# Mutating an antibody Fv against an archaeal lamin tail domain protein

The target was a lamin tail domain-containing protein from a Candidatus Bathyarchaeota archaeon.

Target sequence: MTMNSYRINNPTNVTLNLMNPGSVAVALIAYHVKDSSGDQYANGNWSGPSIAPGAAISINIVIDGTAFTFHAGMYYTVEIVTLHRYFTFTIP

Starting Fv: VH: QVQLQQWGAGLLKPSETLSLTCGVYGESLNRHHYSWVRQPPGKRLEWIGEISPFGTTFYHPSLKSRVTISLDMSKNQFSLNLTSVTAADTAVYFCAREVPGNYYSLDPWGQGTLVTVSS VL: DIQMTQSPSFVSASVGDRVTITCRASQGDVLGVAWYQQKPGKAPKLVIYAADKLQSGVPSRFSGSGSGTEFTLTISSLQPEDFATYYCQHQYYTISFGQGTKLEIK

The two are predicted to dock like this:
Amino acid sequence: MTMNSYRINNPTNVTLNLMNPGSVAVALIAYHVKDSSGDQYANGNWSGPSIAPGAAISINIVIDGTAFTFHAGMYYTVEIVTLHRYFTFTIP
Amino acid sequence: QVQLQQWGAGLLKPSETLSLTCGVYGESLNRHHYSWVRQPPGKRLEWIGEISPFGTTFYHPSLKSRVTISLDMSKNQFSLNLTSVTAADTAVYFCAREVPGNYYSLDPWGQGTLVTVSS
Amino acid sequence: DIQMTQSPSFVSASVGDRVTITCRASQGDVLGVAWYQQKPGKAPKLVIYAADKLQSGVPSRFSGSGSGTEFTLTISSLQPEDFATYYCQHQYYTISFGQGTKLEIK
């Protein structure tokens, strides 16, 4: 799974554009976010989408803003969890 | 240069717990995935499992009931525990870092630790 | 689990030869294959990742190609230091390694 682009919509919401280059559908079941200081946010009960083979999708990574918020020019790591694997992306 | 160095006991009796530690030098654990891989004498490499910087783990299905991989962020180390060992667990054990960018290739590797389970 | 099958299992070749090693995956949608070189008593060393990307510090005589279920590692002009066992690695759901190809130099 690859990230084509991202957009910071506001301090608690980022859109990721993801693509599934494989031939098997991928179900997204959780996401975790960390800022450069190591503060974390986790959504382990997320009803994430399934991405069909060869398809692209946009997802919103929403945090509660308690530990940190999204700001342009700051670094964040997003982990997307599936049944069999996780994927990690950096913002920017 | 990132370097991985590993340590732990190399001789075990059946039913004991294998415990290995990997220290990461020149880079923080908090941005990378790390794996344990083993190689039985004269056989192919076998992936054991991996851990994310968030502490999320994935284990090979055949080992999942006996394996635990853990992070220690304060020491910049990660560890492997494999319970209830038998002679079939005799192998050289390696820690390794996953290459950034979700390629899941392993570079660099630790120096390896021969673990022998006596009869 | 995905099974990775390498061929040949053993190669004997001379310095300067071109050597090609093939890796076949049991599933048709492999997202990048890595190739490793392992010398006796040493940890594996990454040579190629993502099917065709040369790892930093690896000589340009090494190249990778392939897609789908079939991948190759090529050494264009074999050197004495290339004696080793070579493994391919699949990574789509779990990391799986091929059985290895032992390269001996005459």

All structures and binding changes here were predicted by computation, not observed. Numbering is sequential along each chain. Binder residues are marked HC (heavy chain) or LC (light chain), and unmarked residues are the target's.

The starting design sat across target strand R85 to T88. In CDR-H2, HC E50 formed a salt bridge with R85, HC S52 and HC T56 hydrogen-bonded to E79, and HC F54 and HC F58 lay against the sheet. CDR-H3 bonded to the strand's backbone, while the light chain covered loop P21 to V24.

## 1. HC N30D + LC Y92W

HC N30, in CDR-H1, had grazed K34, and LC Y92, in CDR-L3, had rested on G22 and V24. With both mutations included, the binder was predicted to outbind the start, and it became the incumbent.

HC D30 made a backbone hydrogen bond with K34, and LC W92 reached V24, V26 and F87. An acid near lysine and a larger ring on hydrophobic residues could each have helped.

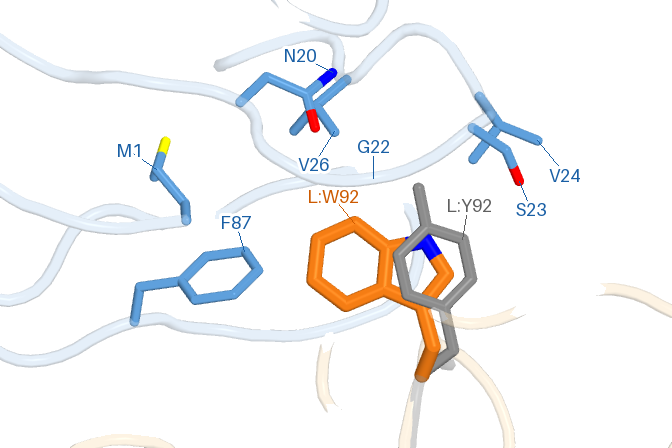
LC Y92W near target V24, V26 and F87, with the old side chain gray, the new one orange and target residues blue. Here and below, any dashes link polar atoms that lie close in one sampled model; the discussion ignores those that don't recur across predictions.

## 2. HC P53Q + LC W92F

HC P53, in CDR-H2, had only brushed K34 and Q40, while LC W92 covered V24, V26 and F87. The modelled interaction gained greatly in strength, making this the incumbent.

HC Q53 lay along K34 and hydrogen-bonded to it, and LC F92 kept only V24. HC E98 traded a salt bridge with R85 for a hydrogen bond to Y86. Glutamine's reach and polar tip plausibly suited the lysine, though neither mutation was tested alone.

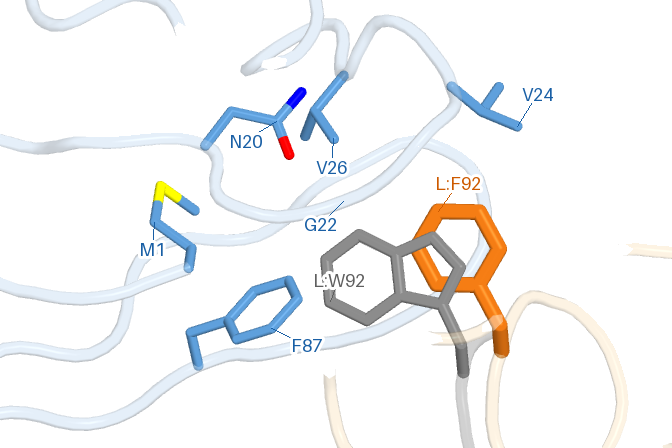
LC W92F beside target V24, V26 and F87.

## 3. HC Q53L + HC Y104S

HC Q53 had bonded to K34. HC Y104, in CDR-H3, had lain over R85 to F87 and bonded to the Y86 backbone. When these mutations were applied, predicted binding went down sharply, and the incumbent stayed.

HC L53 only skimmed K34 and T88, and HC D30 also lost its K34 bond. HC S104 bonded to R85 but gave up the ring's packing. Either loss could have mattered.

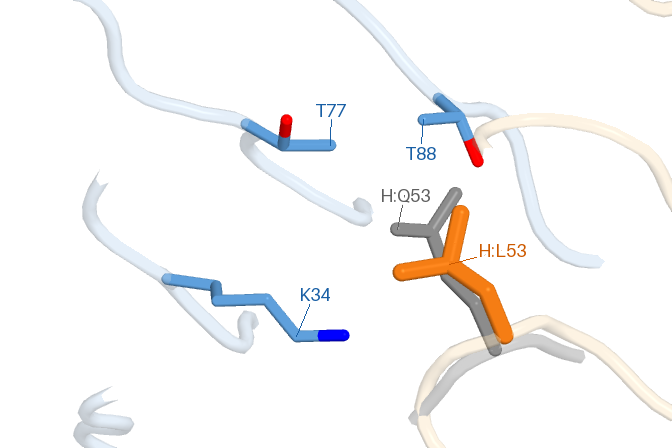
HC Q53L near target K34, T77 and T88.

## 4. HC F54I + HC F58Y + HC Y104V

HC F54 had covered H32 to K34, Q40, T77 and E79. HC F58 had spanned V81 and L83 to Y86, and HC Y104 had covered R85 to F87. Introducing all three mutations gave far looser predicted binding than the incumbent's.

The variant could not be placed reliably. Replacing two flat rings with smaller branched side chains may have removed too much surface, and the tyrosine's effect could not be separated.

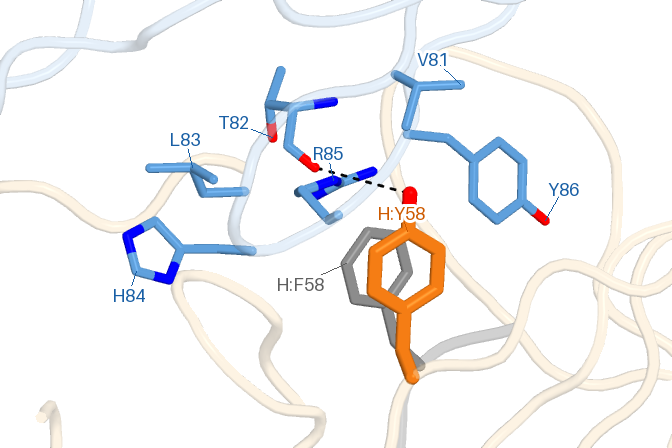
HC F58Y by target V81 to Y86.

## 5. HC T56I + HC F58L

HC T56 had hydrogen-bonded to H32 and E79 and touched V81 and Y86, beside the patch under HC F58. For this variant, predicted affinity declined steeply from the incumbent's.

HC I56 touched only H32, and HC L58 lost V81 and L83. Isoleucine has no hydroxyl to offer E79, which, together with the reduced packing, probably explained the drop.

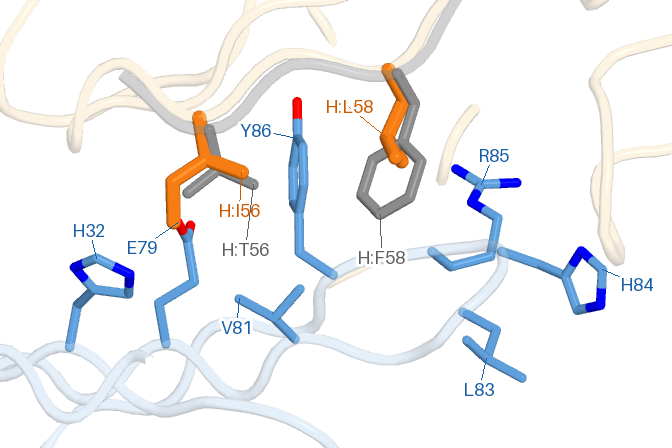
HC F58L and HC T56I near target H32, E79, V81 and Y86.

## 6. HC H33N + HC G55R + LC Y93L

HC H33, in CDR-H1, had touched Y86 and T88, bonding to the latter. HC G55 had no lasting contact, and LC Y93 had leaned on V24 and H84. Carrying these mutations, the binder was expected to outbind the incumbent, and so replaced it.

HC N33 kept the Y86 contact and T88 bond, while HC R55 stayed clear of the target. LC L93 settled on V26 and F87, and LC F92 now met P21, G22 and F87. Leucine seemed suited to this hydrophobic patch, but its share of the gain was not isolated.

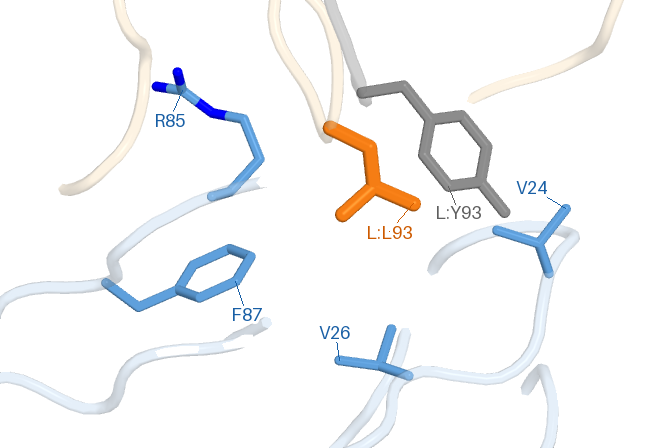
LC Y93L near target V24, V26, R85 and F87, with the old binder laid onto the new pose.

## 7. HC Y104S + LC F92P + LC L93G

HC Y104, LC F92 and LC L93 had all touched F87, with HC Y104 also covering R85. The modelled interaction kept about the same strength, leaving the incumbent in place.

HC S104 bonded to R85, which LC P92 and LC G93 merely grazed, and HC E50 lost its salt bridge. New HC N102 contacts with R85 and T88 may have compensated, but the contacts did not fully explain this tolerance. In hindsight, HC Q53L became the likelier cause of design 3's drop.

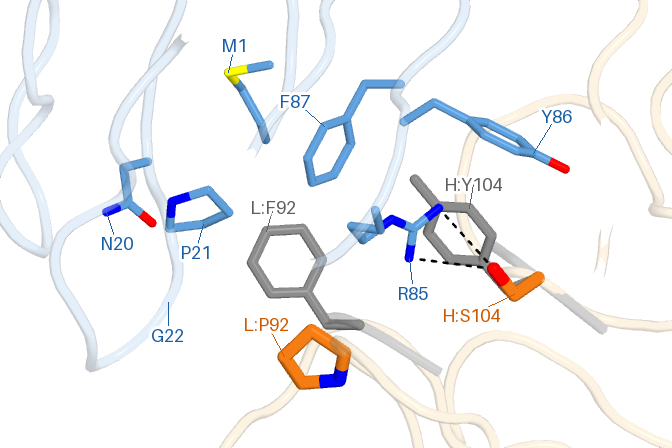
LC F92P and HC Y104S near target P21, G22 and R85 to F87.

## 8. HC S52V + HC Y104T

HC S52 had bonded to E79 and touched Y86, and HC Y104 had bonded to the Y86 backbone. With these mutations applied, computed binding fell far below the incumbent's.

No dependable binding geometry emerged. Since serine had been tolerated at HC 104, suspicion fell on valine removing a hydroxyl beside E79, although threonine's branching could also have hurt.

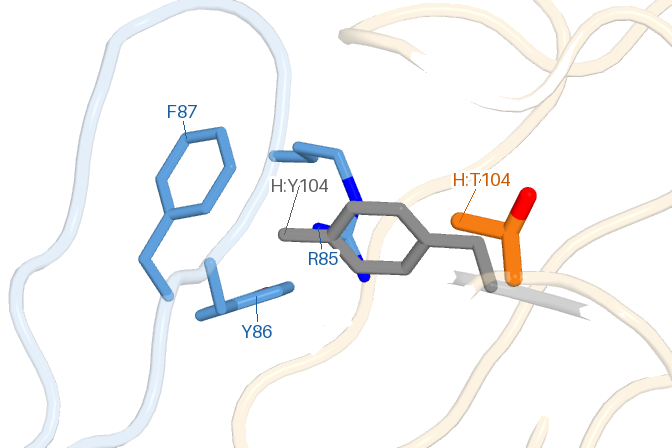
HC Y104T beside target R85, Y86 and F87.

## 9. HC E50I + HC F54D

HC E50 had paired with R85 and bonded to Y86, while HC F54 lay between K34 and E79. Introducing these mutations gave much looser predicted binding, and the incumbent remained.

The complex's arrangement was uncertain. Aspartate would replace a broad ring with a negative charge near E79, a likely repulsion, and isoleucine could not pair with R85.

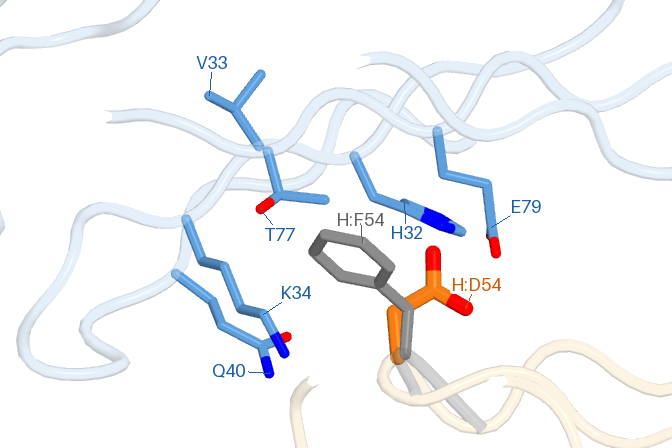
HC F54D near target H32, K34 and E79, with the variant laid onto the earlier design's pose.

## 10. HC V99F + LC F92Y

HC V99, in CDR-H3, had made no consistent contact, and LC F92 had rested on P21, G22 and F87. Predicted affinity held steady, so neither mutation was kept.

HC F99 remained unengaged. LC Y92 added hydrogen bonds to M1, N20 and R85, but HC Y104 lost its bond to Y86 and HC N102 shifted from F87 to F89. Gains and losses may have cancelled.

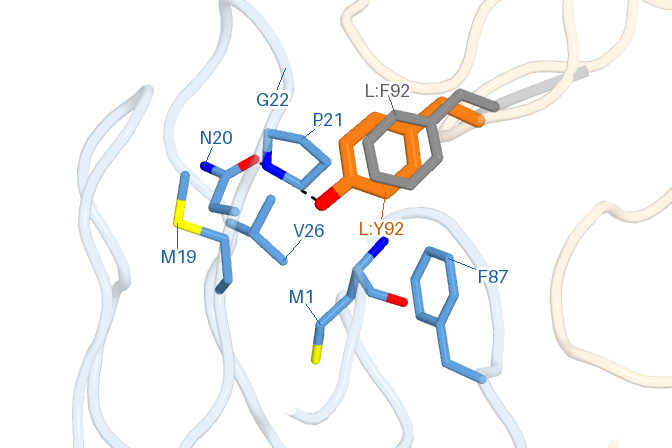
LC F92Y near target M1, N20, P21, G22 and F87.

## 11. HC D30Y + HC Y104F

HC D30 had bonded to K34 through its backbone, and HC Y104 had engaged R85 to F87. With both mutations included, the binder was predicted to track the incumbent closely and was not adopted.

HC Y30 kept the backbone bond. HC F104 still covered R85 and F87 but lost the Y86 bond. Neither the acid nor the hydroxyl appeared essential.

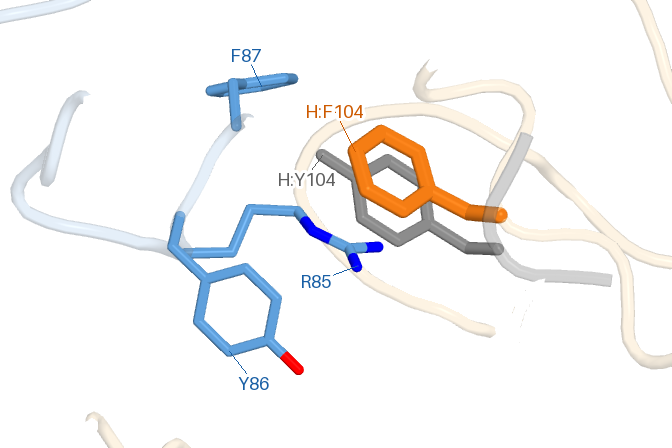
HC Y104F against target R85, Y86 and F87.

## 12. HC D30L + LC F92W

HC D30 had contacted K34, and LC F92 had covered P21, G22 and F87. The computed interaction matched the incumbent's strength without displacing it.

HC L30 preserved the backbone bond, LC W92 added M1, and HC E98 regained its R85 salt bridge. The extra ring surface apparently added little.

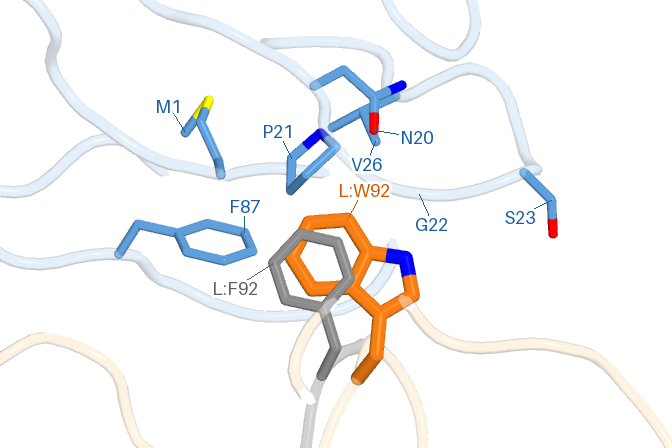
LC F92W near target M1, P21, G22 and F87.

## 13. LC F92Y + LC L93N

LC F92 and LC L93 had together covered P21, G22, V26 and F87. When both were mutated, predicted binding stayed flat, and the incumbent stood.

LC Y92 bonded to N20 and touched G22, while LC N93 just brushed R85. As in design 7, the hydrophobic contacts of CDR-L3 seemed dispensable.

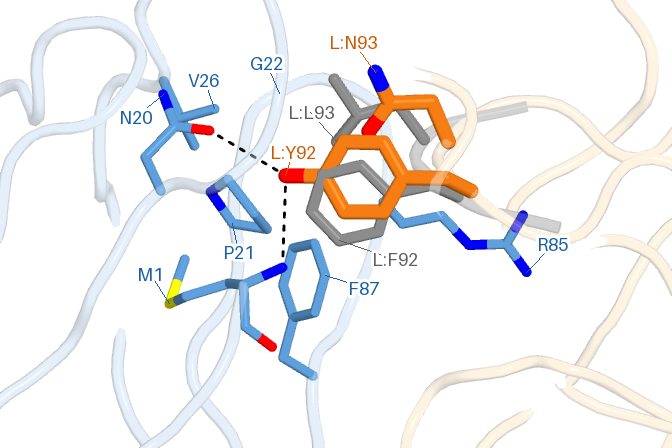
LC F92Y and LC L93N near target N20, G22, V26, R85 and F87.

## 14. HC D30E + LC F92M

HC D30 had held K34 by its backbone, and LC F92 had bridged P21 and G22 to F87. Introducing these mutations gave steady predicted binding, so the incumbent continued.

HC E30 retained the bond, which needs no particular side chain. LC M92 had only a faint contact with R85, again suggesting a permissive position.

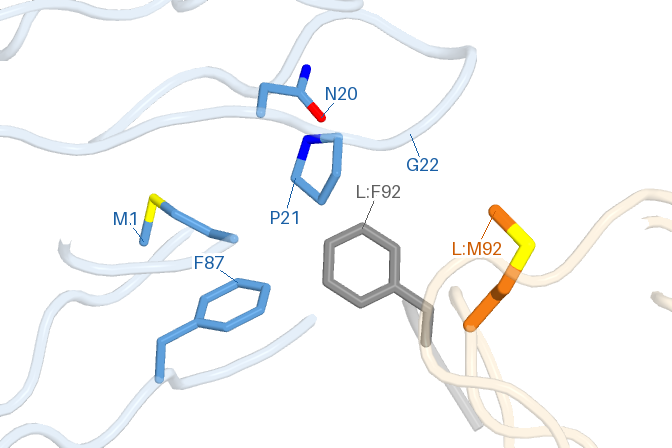
LC F92M near target P21, G22 and F87.

## 15. HC Q53K + HC T56A + HC Y104T

HC Q53 had bonded to K34, HC T56 to E79, and HC Y104 to the Y86 backbone. For this variant, predicted affinity declined far below the incumbent's.

All three new side chains made only glancing contact, and HC N33 lost its T88 bond. Lysine may have been repelled by K34, and alanine could not bond to E79, but the individual costs were unresolved.

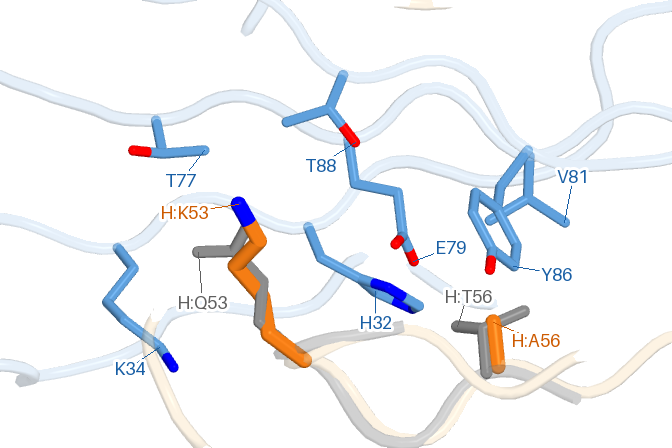
HC T56A and HC Q53K near target K34, E79, V81 and Y86.

## 16. HC E50S + HC F58M

HC E50 had engaged R85 and Y86, and HC F58 had spanned V81 and L83 to Y86. With these mutations, the binder was expected to track the incumbent closely, and they were not kept.

HC S50 only touched Y86, so the salt bridge seemed optional. HC M58 lost V81 and L83, as leucine had in design 5. This pointed toward HC T56I and HC F54D as the costlier mutations in designs 5 and 9.

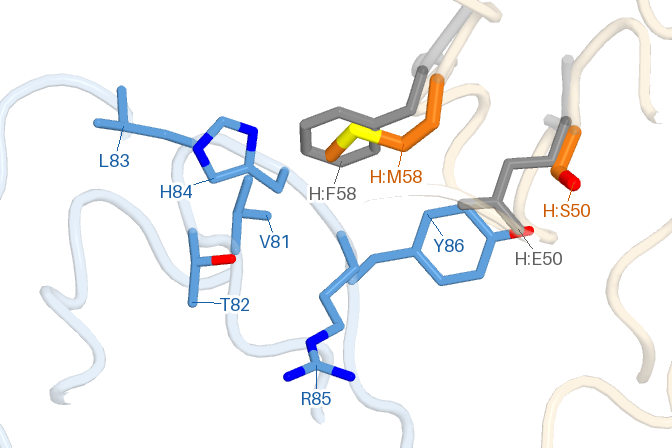
HC F58M and HC E50S beside target V81 to Y86.

## The final design

Design 6 was the best overall, with a confidently modelled interface and far stronger predicted binding than the start. It carried HC N30D + H33N + P53Q + G55R and LC Y92F + Y93L.

Final Fv: VH: QVQLQQWGAGLLKPSETLSLTCGVYGESLDRHNYSWVRQPPGKRLEWIGEISQFRTTFYHPSLKSRVTISLDMSKNQFSLNLTSVTAADTAVYFCAREVPGNYYSLDPWGQGTLVTVSS VL: DIQMTQSPSFVSASVGDRVTITCRASQGDVLGVAWYQQKPGKAPKLVIYAADKLQSGVPSRFSGSGSGTEFTLTISSLQPEDFATYYCQHQFLTISFGQGTKLEIK

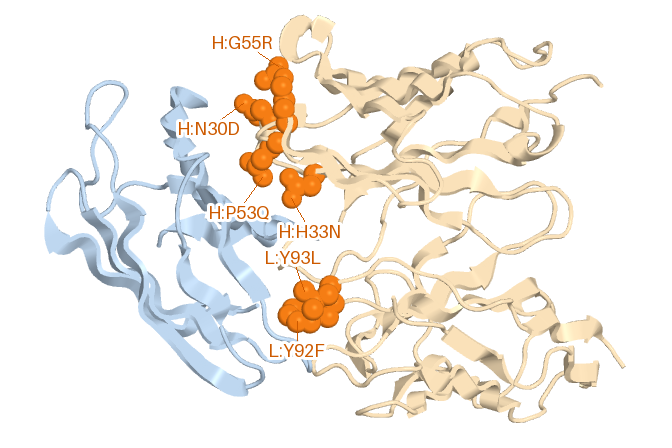
The final complex, with the target pale blue, the binder pale orange and side chains differing from the start as orange spheres.

## What this target wants

The predictions favored a CDR-H2 fitted to the sheet around K34, E79 and Y86. That meant small hydroxyl side chains at HC 52 and HC 56 for E79, glutamine at HC 53 for K34, and a flat aromatic ring at HC 54. Every design that altered these positions after design 2 fared far worse, though always with other mutations present.

Around that core, histidine or asparagine at HC 33 bonded to T88, and phenylalanine or methionine at HC 58 covered H84 to Y86. HC 104 accepted tyrosine, phenylalanine or serine, while valine and threonine appeared only in much poorer designs. HC 30, LC 92 and LC 93 tolerated varied side chains, and the HC E50 salt bridge could be spared.

The predictions argued against removing the hydroxyls facing E79, placing an acid near E79 or a lysine near K34, and replacing the ring at HC 54.